Engineer: The target is the Roadblock/LAMTOR2 domain-containing protein from Strigomonas culicis, and the binder is a nanobody. Residues are numbered sequentially along each chain.

Target sequence: MLNAKELNNIILTGAGDGVQLVVLLDSVTNAVLSSSYAGDCDKREELQALTIEAVTTMWHAYANNDLALNKFSLDAVLEPPEQIIVDFGSRKLCVMATGGRALLALLSSDSEEMKTEMGMLKLKTSMLHHRVDPLLRPVMTM

Starting nanobody: EVQLVESGGGLVQAGGSLRLSCVASGITAEDYPLAWYRQPPGNERDWVATIHSGEEYYADSVKGRFTVSRDNAKNTLYLQMNSLEPEDTATYYCWDFDNEIWGQGTLVTVSS

Here is the predicted structure of the unmutated complex.
Amino acid sequence: MLNAKELNNIILTGAGDGVQLVVLLDSVTNAVLSSSYAGDCDKREELQALTIEAVTTMWHAYANNDLALNKFSLDAVLEPPEQIIVDFGSRKLCVMATGGRALLALLSSDSEEMKTEMGMLKLKTSMLHHRVDPLLRPVMTM
Amino acid sequence: EVQLVESGGGLVQAGGSLRLSCVASGITAEDYPLAWYRQPPGNERDWVATIHSGEEYYADSVKGRFTVSRDNAKNTLYLQMNSLEPEDTATYYCWDFDNEIWGQGTLVTVSS
Repeated sequence: MLNAKELNNIILTGAGDGVQLVVLLDSVTNAVLSSSYAGDCDKREELQALTIEAVTTMWHAYANNDLALNKFSLDAVLEPPEQIIVDFGSRKLCVMATGGRALLALLSSDSEEMKTEMGMLKLKTSMLHHRVDPLLRPVMTM
Repeated sequence: EVQLVESGGGLVQAGGSLRLSCVASGITAEDYPLAWYRQPPGNERDWVATIHSGEEYYADSVKGRFTVSRDNAKNTLYLQMNSLEPEDTATYYCWDFDNEIWGQGTLVTVSS
């Protein structure tokens, strides 16, 4: 049974401690299913839109096997457990597929004081995925 | 009651190796994420390595030199430290994310 309030509460816990934005989106429609933000980001809508664009671009590249070329990003690779990671220098992004059709994305802060290493971002994404994935798997009766 | 006990610390020359153990007692599930942290003298605790859902995660400063592993039968988390540098000198702690508890720590001193 899907509990949207429980899902939103879990997603809320993902922001903070070096993670500025968490986005859960539908991989087919690109609709935002849930999101959370940390700090006083004056450009929250813009940051979220840019993050969605990056996530969908990377996911399309993965689906078309274009990630093996990796011509425009030195650190955009697929790593176990099926994480797509991108290092933009000042920010890092980690993406995992979840719930059969959704994408979970964590974007790090660009603050020097709150810098998050890629290993920690990958860990935080995996830990959040572990809590989110069971809630997104609907029981389908046909 | 959950308890974490670290062991295996000591004095080692630069370039040497050491293996730390963290024995967890009172844990009812092996799906708890357990981590290694370290506190250099006079500094804050820094994350070192975690194993979660069978995957290993490392801080950049130790990647390629340290290996984290877990023996669920013994409820023990290990940290294999190779190519040790003086900058690795610290008290090493085991951390349980779910219960939010620390062990007592084990001191590692790396001399030149």

Every structure and binding effect discussed here is a computed estimate, not a measurement, and only experiments could confirm it. If histidine in place of Tyr58 and leucine in place of Phe97 went into the binder, would the complex with the target be more or less stable?

Analyst: Tyr58, in CDR2, only grazes the target's Gly119. Phe97, in CDR3, packs against Leu123 and Met127 on a target helix. The variant is predicted to be about equally stable, so the starting design remains the running best. His58 still just brushes Gly119, and Leu97 makes no steady contact. The binder's His52 newly packs against Leu123, which may help offset the lost aromatic contact.

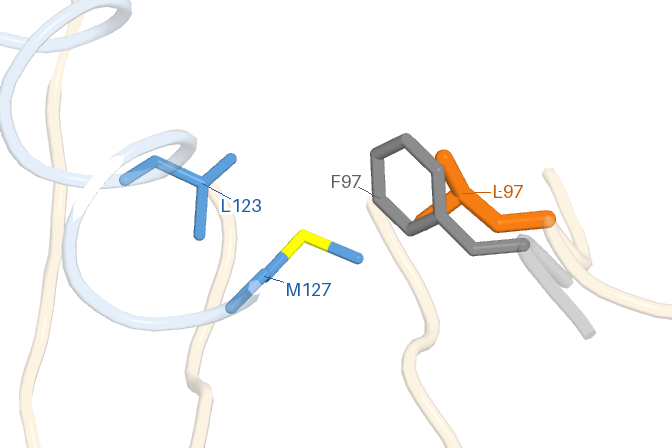
Leucine in place of the binder's Phe97, with the old side chain in gray, the new one in orange and the target's Leu123 and Met127 in blue. The close-ups each come from a single predicted structure, whose polar contacts are dashed; the text counts only contacts that most of the models share.

Engineer: Next, glutamine in place of Pro33 and proline in place of Thr50. True or false: this variant would outperform the running best in binding the target.

Analyst: Pro33, in CDR1, lightly touches the target's Met127, while Thr50, in CDR2, packs on Leu123. False: the variant is predicted to underperform, and the running best stands. Gln33 now skims His130, and Pro50 keeps the Leu123 contact. The binder's Asp98 gains a hydrogen bond to His130 and His52 reaches Leu123, but Trp47 loses its packing on Leu123 and Tyr57 its hydrogen bond to Ser126. Those losses plausibly outweigh the gains, though the two mutations can't be separated.

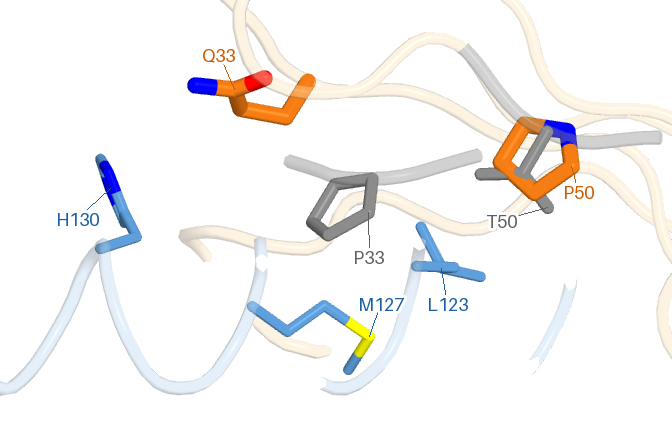
Proline in place of the binder's Thr50 and glutamine in place of Pro33, shown with the target's Leu123, Met127 and His130.

Engineer: I would like to know how methionine in place of Thr50, together with glutamine in place of Tyr57, compares with the running best in affinity for the target.

Analyst: Thr50 packs on the target's Leu123. Tyr57, also in CDR2, packs on Lys122 and Leu123 and hydrogen-bonds to Ser126. The variant is predicted to fall far short, so nothing carries forward. The modelled binder shifts on the target. Met50 spreads over Leu123, Ser126, Met127 and His130, while Gln57 packs on Met127 and Arg131 and hydrogen-bonds to the backbone of Met127. His52 loses its hydrogen bond to Ser126. More contacts at position 50 evidently don't ensure a better prediction; glutamine's lack of an aromatic ring may be part of the problem.

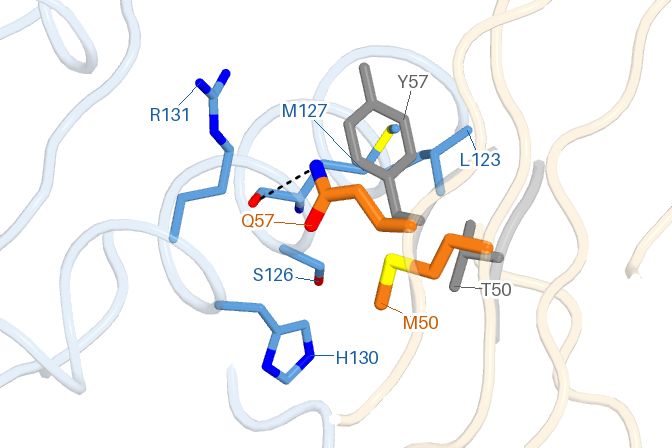
Glutamine in place of the binder's Tyr57 and methionine in place of Thr50, with the old binder laid onto the new pose and the target's Leu123, Ser126, Met127, His130 and Arg131 drawn.

Engineer: If lysine in place of Tyr57 and glutamate in place of Phe97 went into the binder, would the complex be more or less stable?

Analyst: Tyr57 has the Lys122, Leu123 and Ser126 contacts just described, and Phe97 packs on Leu123 and Met127. Far less stable, by prediction; the running best is unchanged. The model doesn't settle on a trustworthy arrangement, so the new contacts can't be read. One likely reason is charge: Lys57 would sit near the target's own Lys122, and Glu97 would face two hydrophobic side chains.

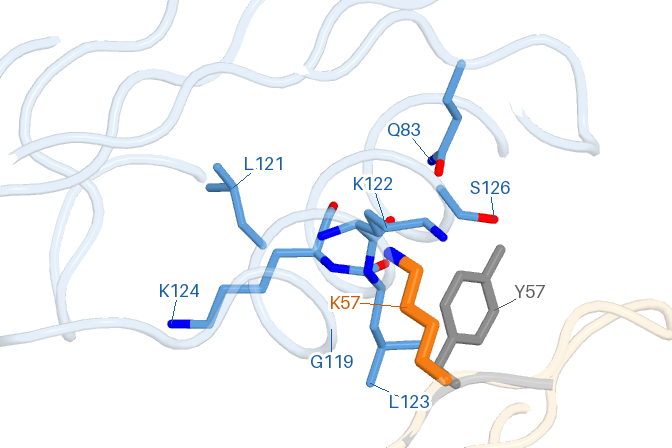
Lysine in place of the binder's Tyr57, with the variant laid onto the earlier design's pose and target residues including Lys122, Leu123 and Ser126 drawn.

Engineer: Now arginine in place of Tyr57 and lysine in place of Tyr58. True or false: this variant would outperform the running best.

Analyst: Tyr57 supplies packing and a hydrogen bond, whereas its neighbor Tyr58 only grazes Gly119. False; it is predicted to do far worse, and the running best stays. There is no reliable modelled interface from which to read replacement contacts. Two added positive charges close to the target's Lys122 are a plausible liability, but the pair doesn't show how much each contributes.

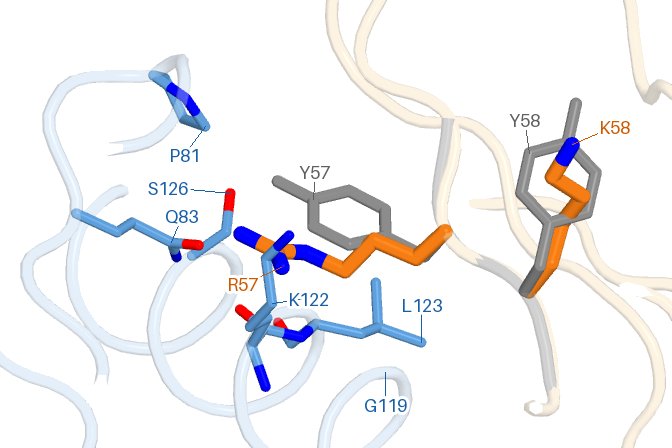
Arginine in place of the binder's Tyr57 and lysine in place of Tyr58, with the variant laid onto the earlier design's pose and target residues including Gly119, Lys122, Leu123 and Ser126 drawn.

Engineer: How does a variant with leucine in place of Ser53 and arginine in place of Tyr57 compare with the running best in affinity?

Analyst: Ser53, in CDR2, barely meets the target's His130; Tyr57 holds the larger patch around Lys122, Leu123 and Ser126. The variant is predicted to fall far short of the running best, which is kept. Its binding arrangement is too uncertain to assign contacts to Leu53 or Arg57. Arginine again replaces a neutral aromatic residue near Lys122, so repulsion is a reasonable suspicion, but this pair alone says little about Leu53.

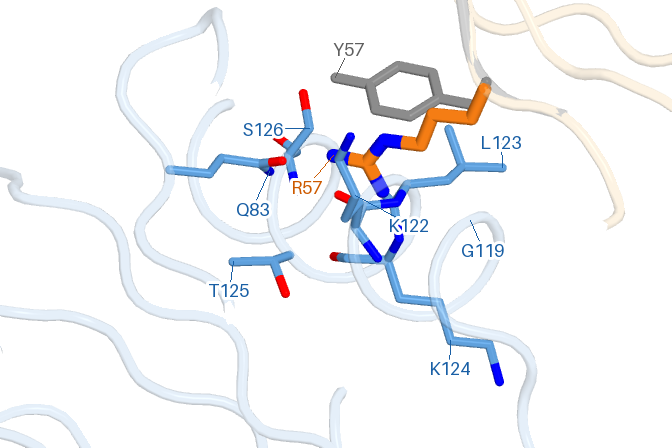
Arginine in place of the binder's Tyr57, with the variant laid onto the earlier design's pose and target residues including Lys122, Leu123 and Ser126 drawn.

Engineer: Suppose serine replaces His52 and tyrosine replaces Ala59. Is the complex more or less stable?

Analyst: His52, in CDR2, packs on Ser126, Met127 and His130 of the target and hydrogen-bonds to Ser126. Ala59, at the end of that loop, lightly touches Glu117. The prediction is far less stable, so both mutations are dropped. The model offers no dependable view of the new contacts. Serine is much smaller than histidine and has no ring to cover the same surface, which may matter; the bulkier Tyr59 could also contribute.

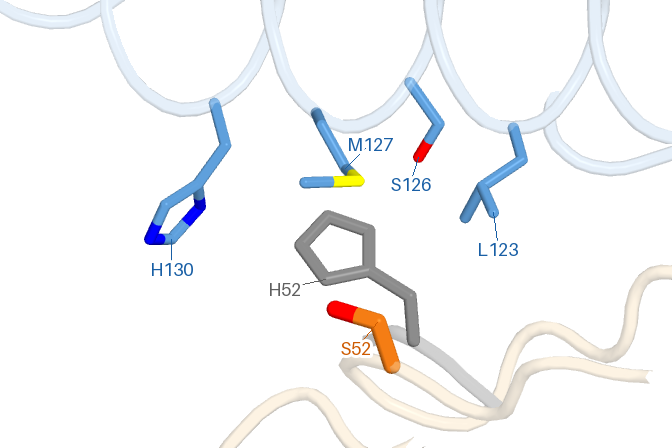
Serine in place of the binder's His52, with the variant laid onto the earlier design's pose and the target's Leu123, Ser126, Met127 and His130 drawn.

Engineer: True or false: a variant with valine in place of Tyr57 and threonine in place of Tyr58 would outperform the running best.

Analyst: Once more, Tyr57 is the main contact, on Lys122, Leu123 and Ser126, and Tyr58 is marginal at Gly119. False: the variant is predicted to underperform by a large margin, leaving the running best in place. Its contacts remain unresolved. Val57 adds no charge, so repulsion can't explain this case. Valine does lack tyrosine's ring and its hydroxyl, a more likely source of trouble.

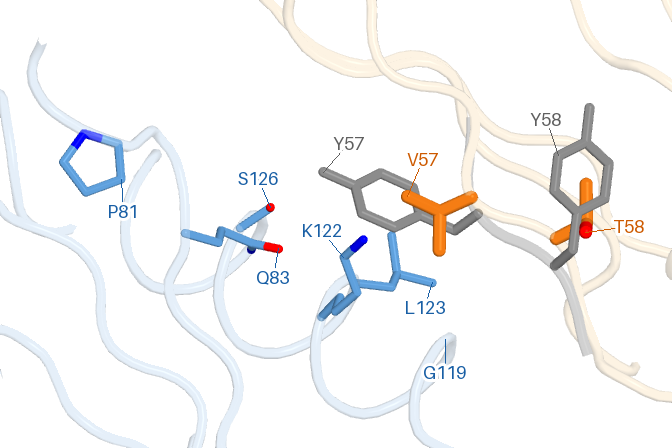
Valine in place of the binder's Tyr57 and threonine in place of Tyr58, with target residues including Gly119, Lys122, Leu123 and Ser126 drawn.

Engineer: And asparagine in place of His52 with arginine in place of Tyr57: how does that variant's affinity compare?

Analyst: Both old residues hydrogen-bond to the target's Ser126. His52 also packs on Ser126, Met127 and His130, and Tyr57 on Lys122 and Leu123. The variant is predicted to fall far short, and the running best doesn't change. No credible set of new contacts emerges. Both mutations remove a ring from a contacting position, which probably hurts, but their effects are not separated.

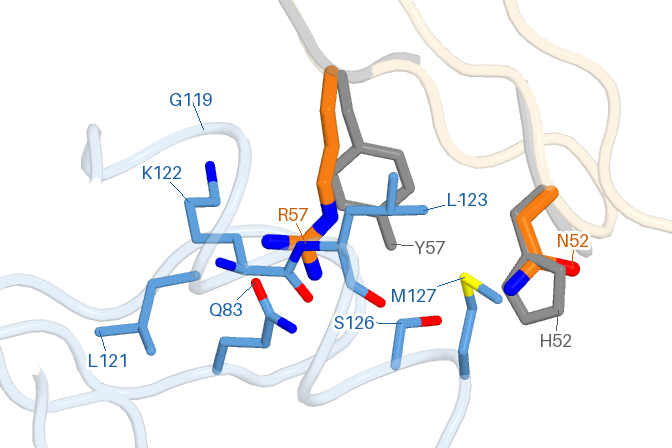
Arginine in place of the binder's Tyr57 and asparagine in place of His52, with the variant laid onto the earlier design's pose and target residues including Lys122, Leu123, Ser126 and Met127 drawn.

Engineer: If lysine in place of Thr50 and glycine in place of Ser53 went in, would the complex be more or less stable?

Analyst: Thr50 packs on the target's Leu123, and Ser53 only skims His130. Far less stable, according to the prediction; the running best is retained. The variant's placement is too doubtful to describe its interface. Lysine is a long, charged residue replacing a small neutral one beside hydrophobic Leu123, a plausible mismatch. The role of Gly53 is unclear.

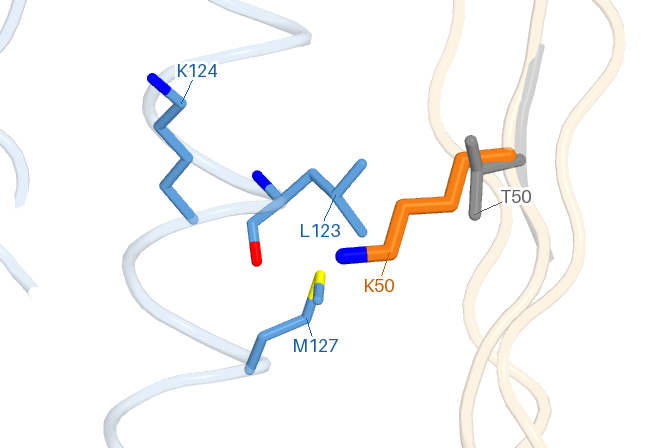
Lysine in place of the binder's Thr50, with the variant laid onto the earlier design's pose and the target's Leu123, Lys124 and Met127 drawn.

Engineer: Take leucine in place of Ser53 and threonine in place of Glu55. True or false: this variant would outperform the running best.

Analyst: Ser53 barely reaches His130. Glu55, also in CDR2, packs on Pro81 in a target loop. True: it is predicted to outperform the running best, and it becomes the new one. Leu53 now packs on His130, while Thr55 only brushes Pro80 and Pro81, and His52 gives up its own packing on His130. Leucine's larger hydrophobic surface is a likely contributor, but the pair doesn't isolate it from the loss of glutamate's charge.

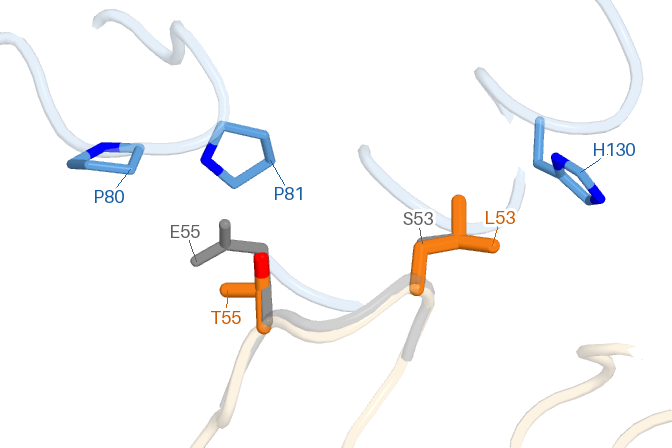
Threonine in place of the binder's Glu55 and leucine in place of Ser53, with the target's Pro80, Pro81 and His130 drawn.

Engineer: So Leu53 and Thr55 carry forward. Starting from them, how does a variant with serine in place of Pro33 and valine in place of Thr55 compare in affinity?

Analyst: In this design Pro33 packs on the target's Met127, and Thr55 lightly touches Pro80 and Pro81. The variant is predicted to match the running best closely, so Pro33 and Thr55 stay. Ser33 has a weaker touch on Met127, while Val55 packs on Pro81. A small loss and a small hydrophobic gain may roughly cancel.

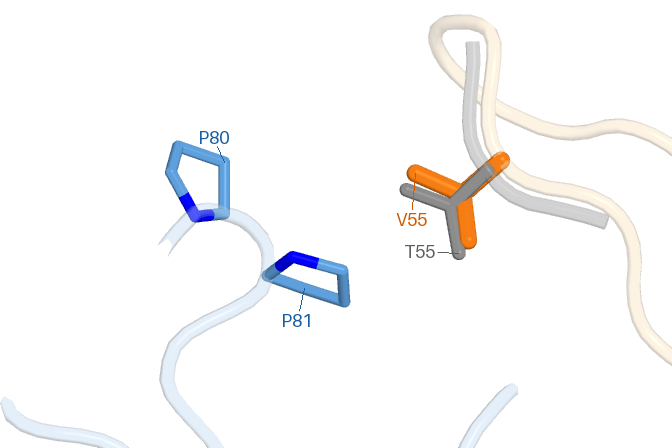
Valine in place of the binder's Thr55, with the target's Pro80 and Pro81 drawn.

Engineer: Keep valine in place of Thr55, but pair it with glutamine in place of Tyr57. More or less stable?

Analyst: Thr55 is still a light contact at the two prolines, and Tyr57 still packs on Lys122 and Leu123 and hydrogen-bonds to Ser126. Far less stable, by prediction; the running best holds. The new interface can't be modelled with confidence. Since Val55 is also present in the preceding variant, which is predicted to tie, suspicion falls mainly on Gln57, a polar residue without tyrosine's ring.

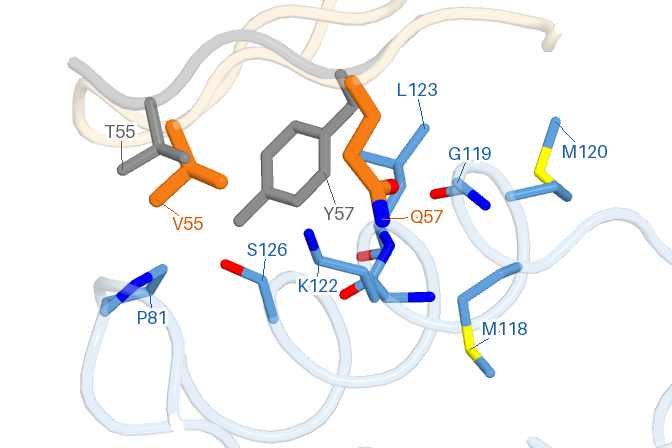
Glutamine in place of the binder's Tyr57 and valine in place of Thr55, with the variant laid onto the earlier design's pose and target residues including Pro81, Lys122, Leu123 and Ser126 drawn.

Engineer: True or false: alanine in place of Pro33 and tryptophan in place of Phe97 would outperform the running best.

Analyst: Pro33 packs on Met127, and Phe97 on Leu123 and Met127. False; the two are predicted to tie, so neither mutation is adopted. Ala33 keeps the Met127 contact, Trp97 extends to Met120 as well as Leu123 and Met127, and His52 regains packing on His130. The contacts don't explain why this wider coverage brings no predicted gain.

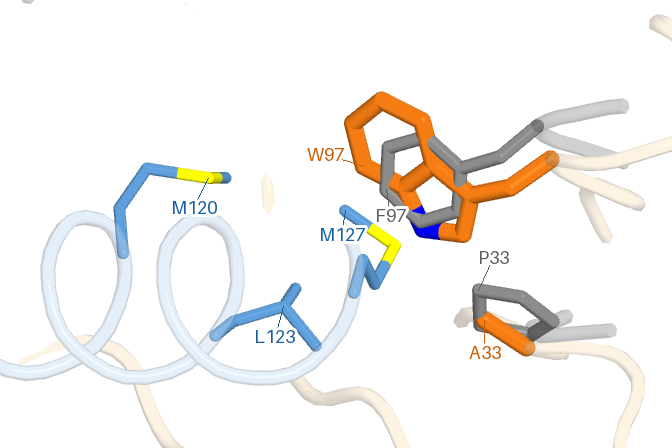
Tryptophan in place of the binder's Phe97 and alanine in place of Pro33, with the target's Met120, Leu123 and Met127 drawn.

Engineer: How about alanine in place of Pro33 again, now with phenylalanine in place of His52? How does that affinity compare?

Analyst: Pro33 packs on Met127. His52 packs on Leu123, Ser126 and Met127 and hydrogen-bonds to Ser126. The variant is predicted to outperform the running best and replaces it. Phe52 packs on Leu123, Ser126, Met127 and His130, without the hydrogen bond; Ala33 only lightly touches Met127, and the binder's Asp31 now packs on His130. A hydrophobic aromatic ring suits this largely nonpolar patch, a plausible reason, though Ala33 may contribute.

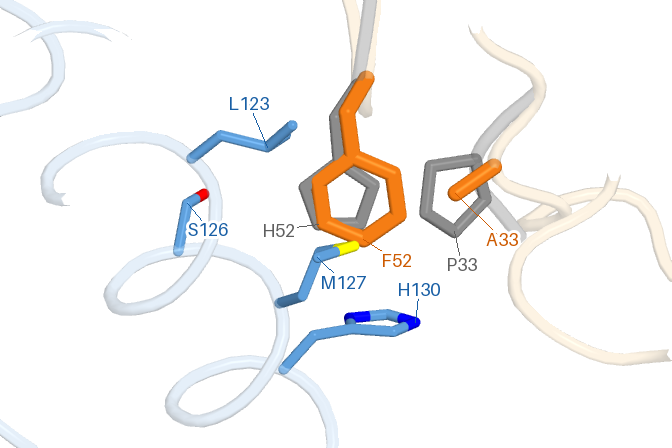
Phenylalanine in place of the binder's His52 and alanine in place of Pro33, with the target's Leu123, Ser126, Met127 and His130 drawn.

Engineer: Ala33 and Phe52 now join Leu53 and Thr55. If isoleucine in place of Thr50 and phenylalanine in place of Tyr57 went into that design, would the complex be more or less stable?

Analyst: Thr50 packs on Leu123, and Tyr57 packs on Lys122 and Leu123 with its hydrogen bond to Ser126. Far less stable, the prediction says, so both mutations are rejected. Ile50 and Phe57 keep the packing, but the Ser126 hydrogen bond is gone. Asp31 loses its contacts with His130, including a hydrogen bond, and Trp47 loses Leu123. Phenylalanine lacks tyrosine's hydroxyl, which probably matters, though Ile50 may share the blame.

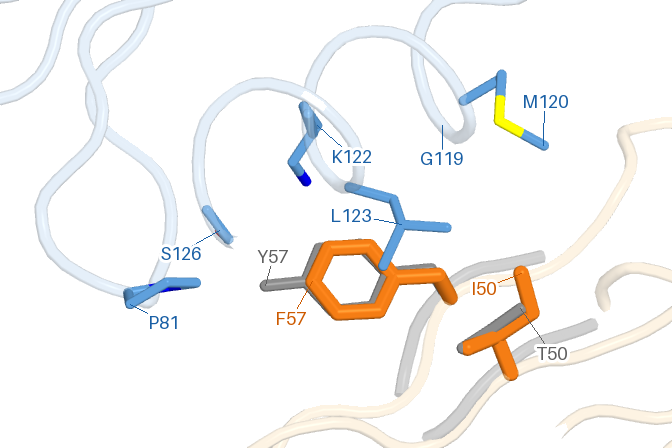
Phenylalanine in place of the binder's Tyr57 and isoleucine in place of Thr50, with target residues including Lys122, Leu123 and Ser126 drawn.

Engineer: Which design is the overall best, and what separates it from the start?

Analyst: It is the variant with Ala33, Phe52, Leu53 and Thr55, predicted to bind far better than the starting nanobody.

Final nanobody: EVQLVESGGGLVQAGGSLRLSCVASGITAEDYALAWYRQPPGNERDWVATIFLGTEYYADSVKGRFTVSRDNAKNTLYLQMNSLEPEDTATYYCWDFDNEIWGQGTLVTVSS

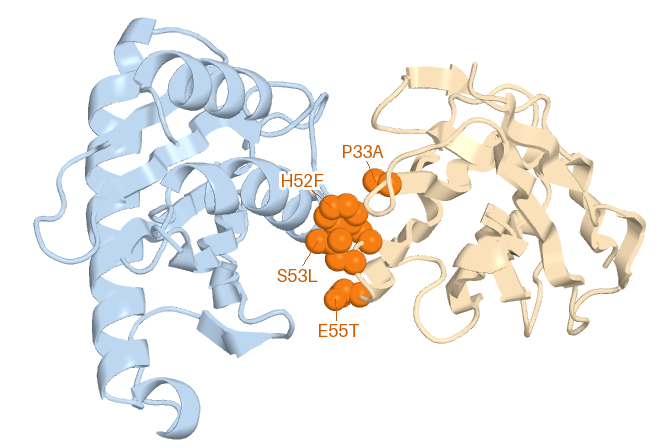
The whole final complex, with the target in pale blue, the binder in pale orange and the side chains that differ from the start as orange spheres.

Engineer: What does this target want from a binder?

Analyst: The predictions favor a CDR2-centered interface on the helix spanning Gly119 to His130. Keep tyrosine at 57: glutamine, lysine, arginine, valine and phenylalanine all appear only in variants predicted to be far worse. Each has a partner mutation, but the pattern suggests that both ring and hydroxyl matter.

At 52, the predictions favor an aromatic residue, with phenylalanine in an improved variant and serine and asparagine in much weaker ones. At 53, leucine can pack on His130, though it doesn't rescue a variant with Arg57. Keep Thr50 against Leu123; proline, methionine, lysine and isoleucine all accompany losses, never in isolation.

Other positions look more forgiving. Position 55 accepts threonine or valine near Pro81, and 33 accepts small residues such as alanine or serine, while glutamine appears in a weaker variant. At 97, phenylalanine, leucine and tryptophan seem interchangeable, but glutamate appears in a far weaker variant. Trp47 on Gly119, Met120 and Leu123, Asp31 on His130, and the backbone hydrogen bond from Asp60 to Glu117 complete the final interface; none of these three is tested by mutation. Above all, avoid placing positive charge near Lys122 or trading away Tyr57 for extra contacts elsewhere.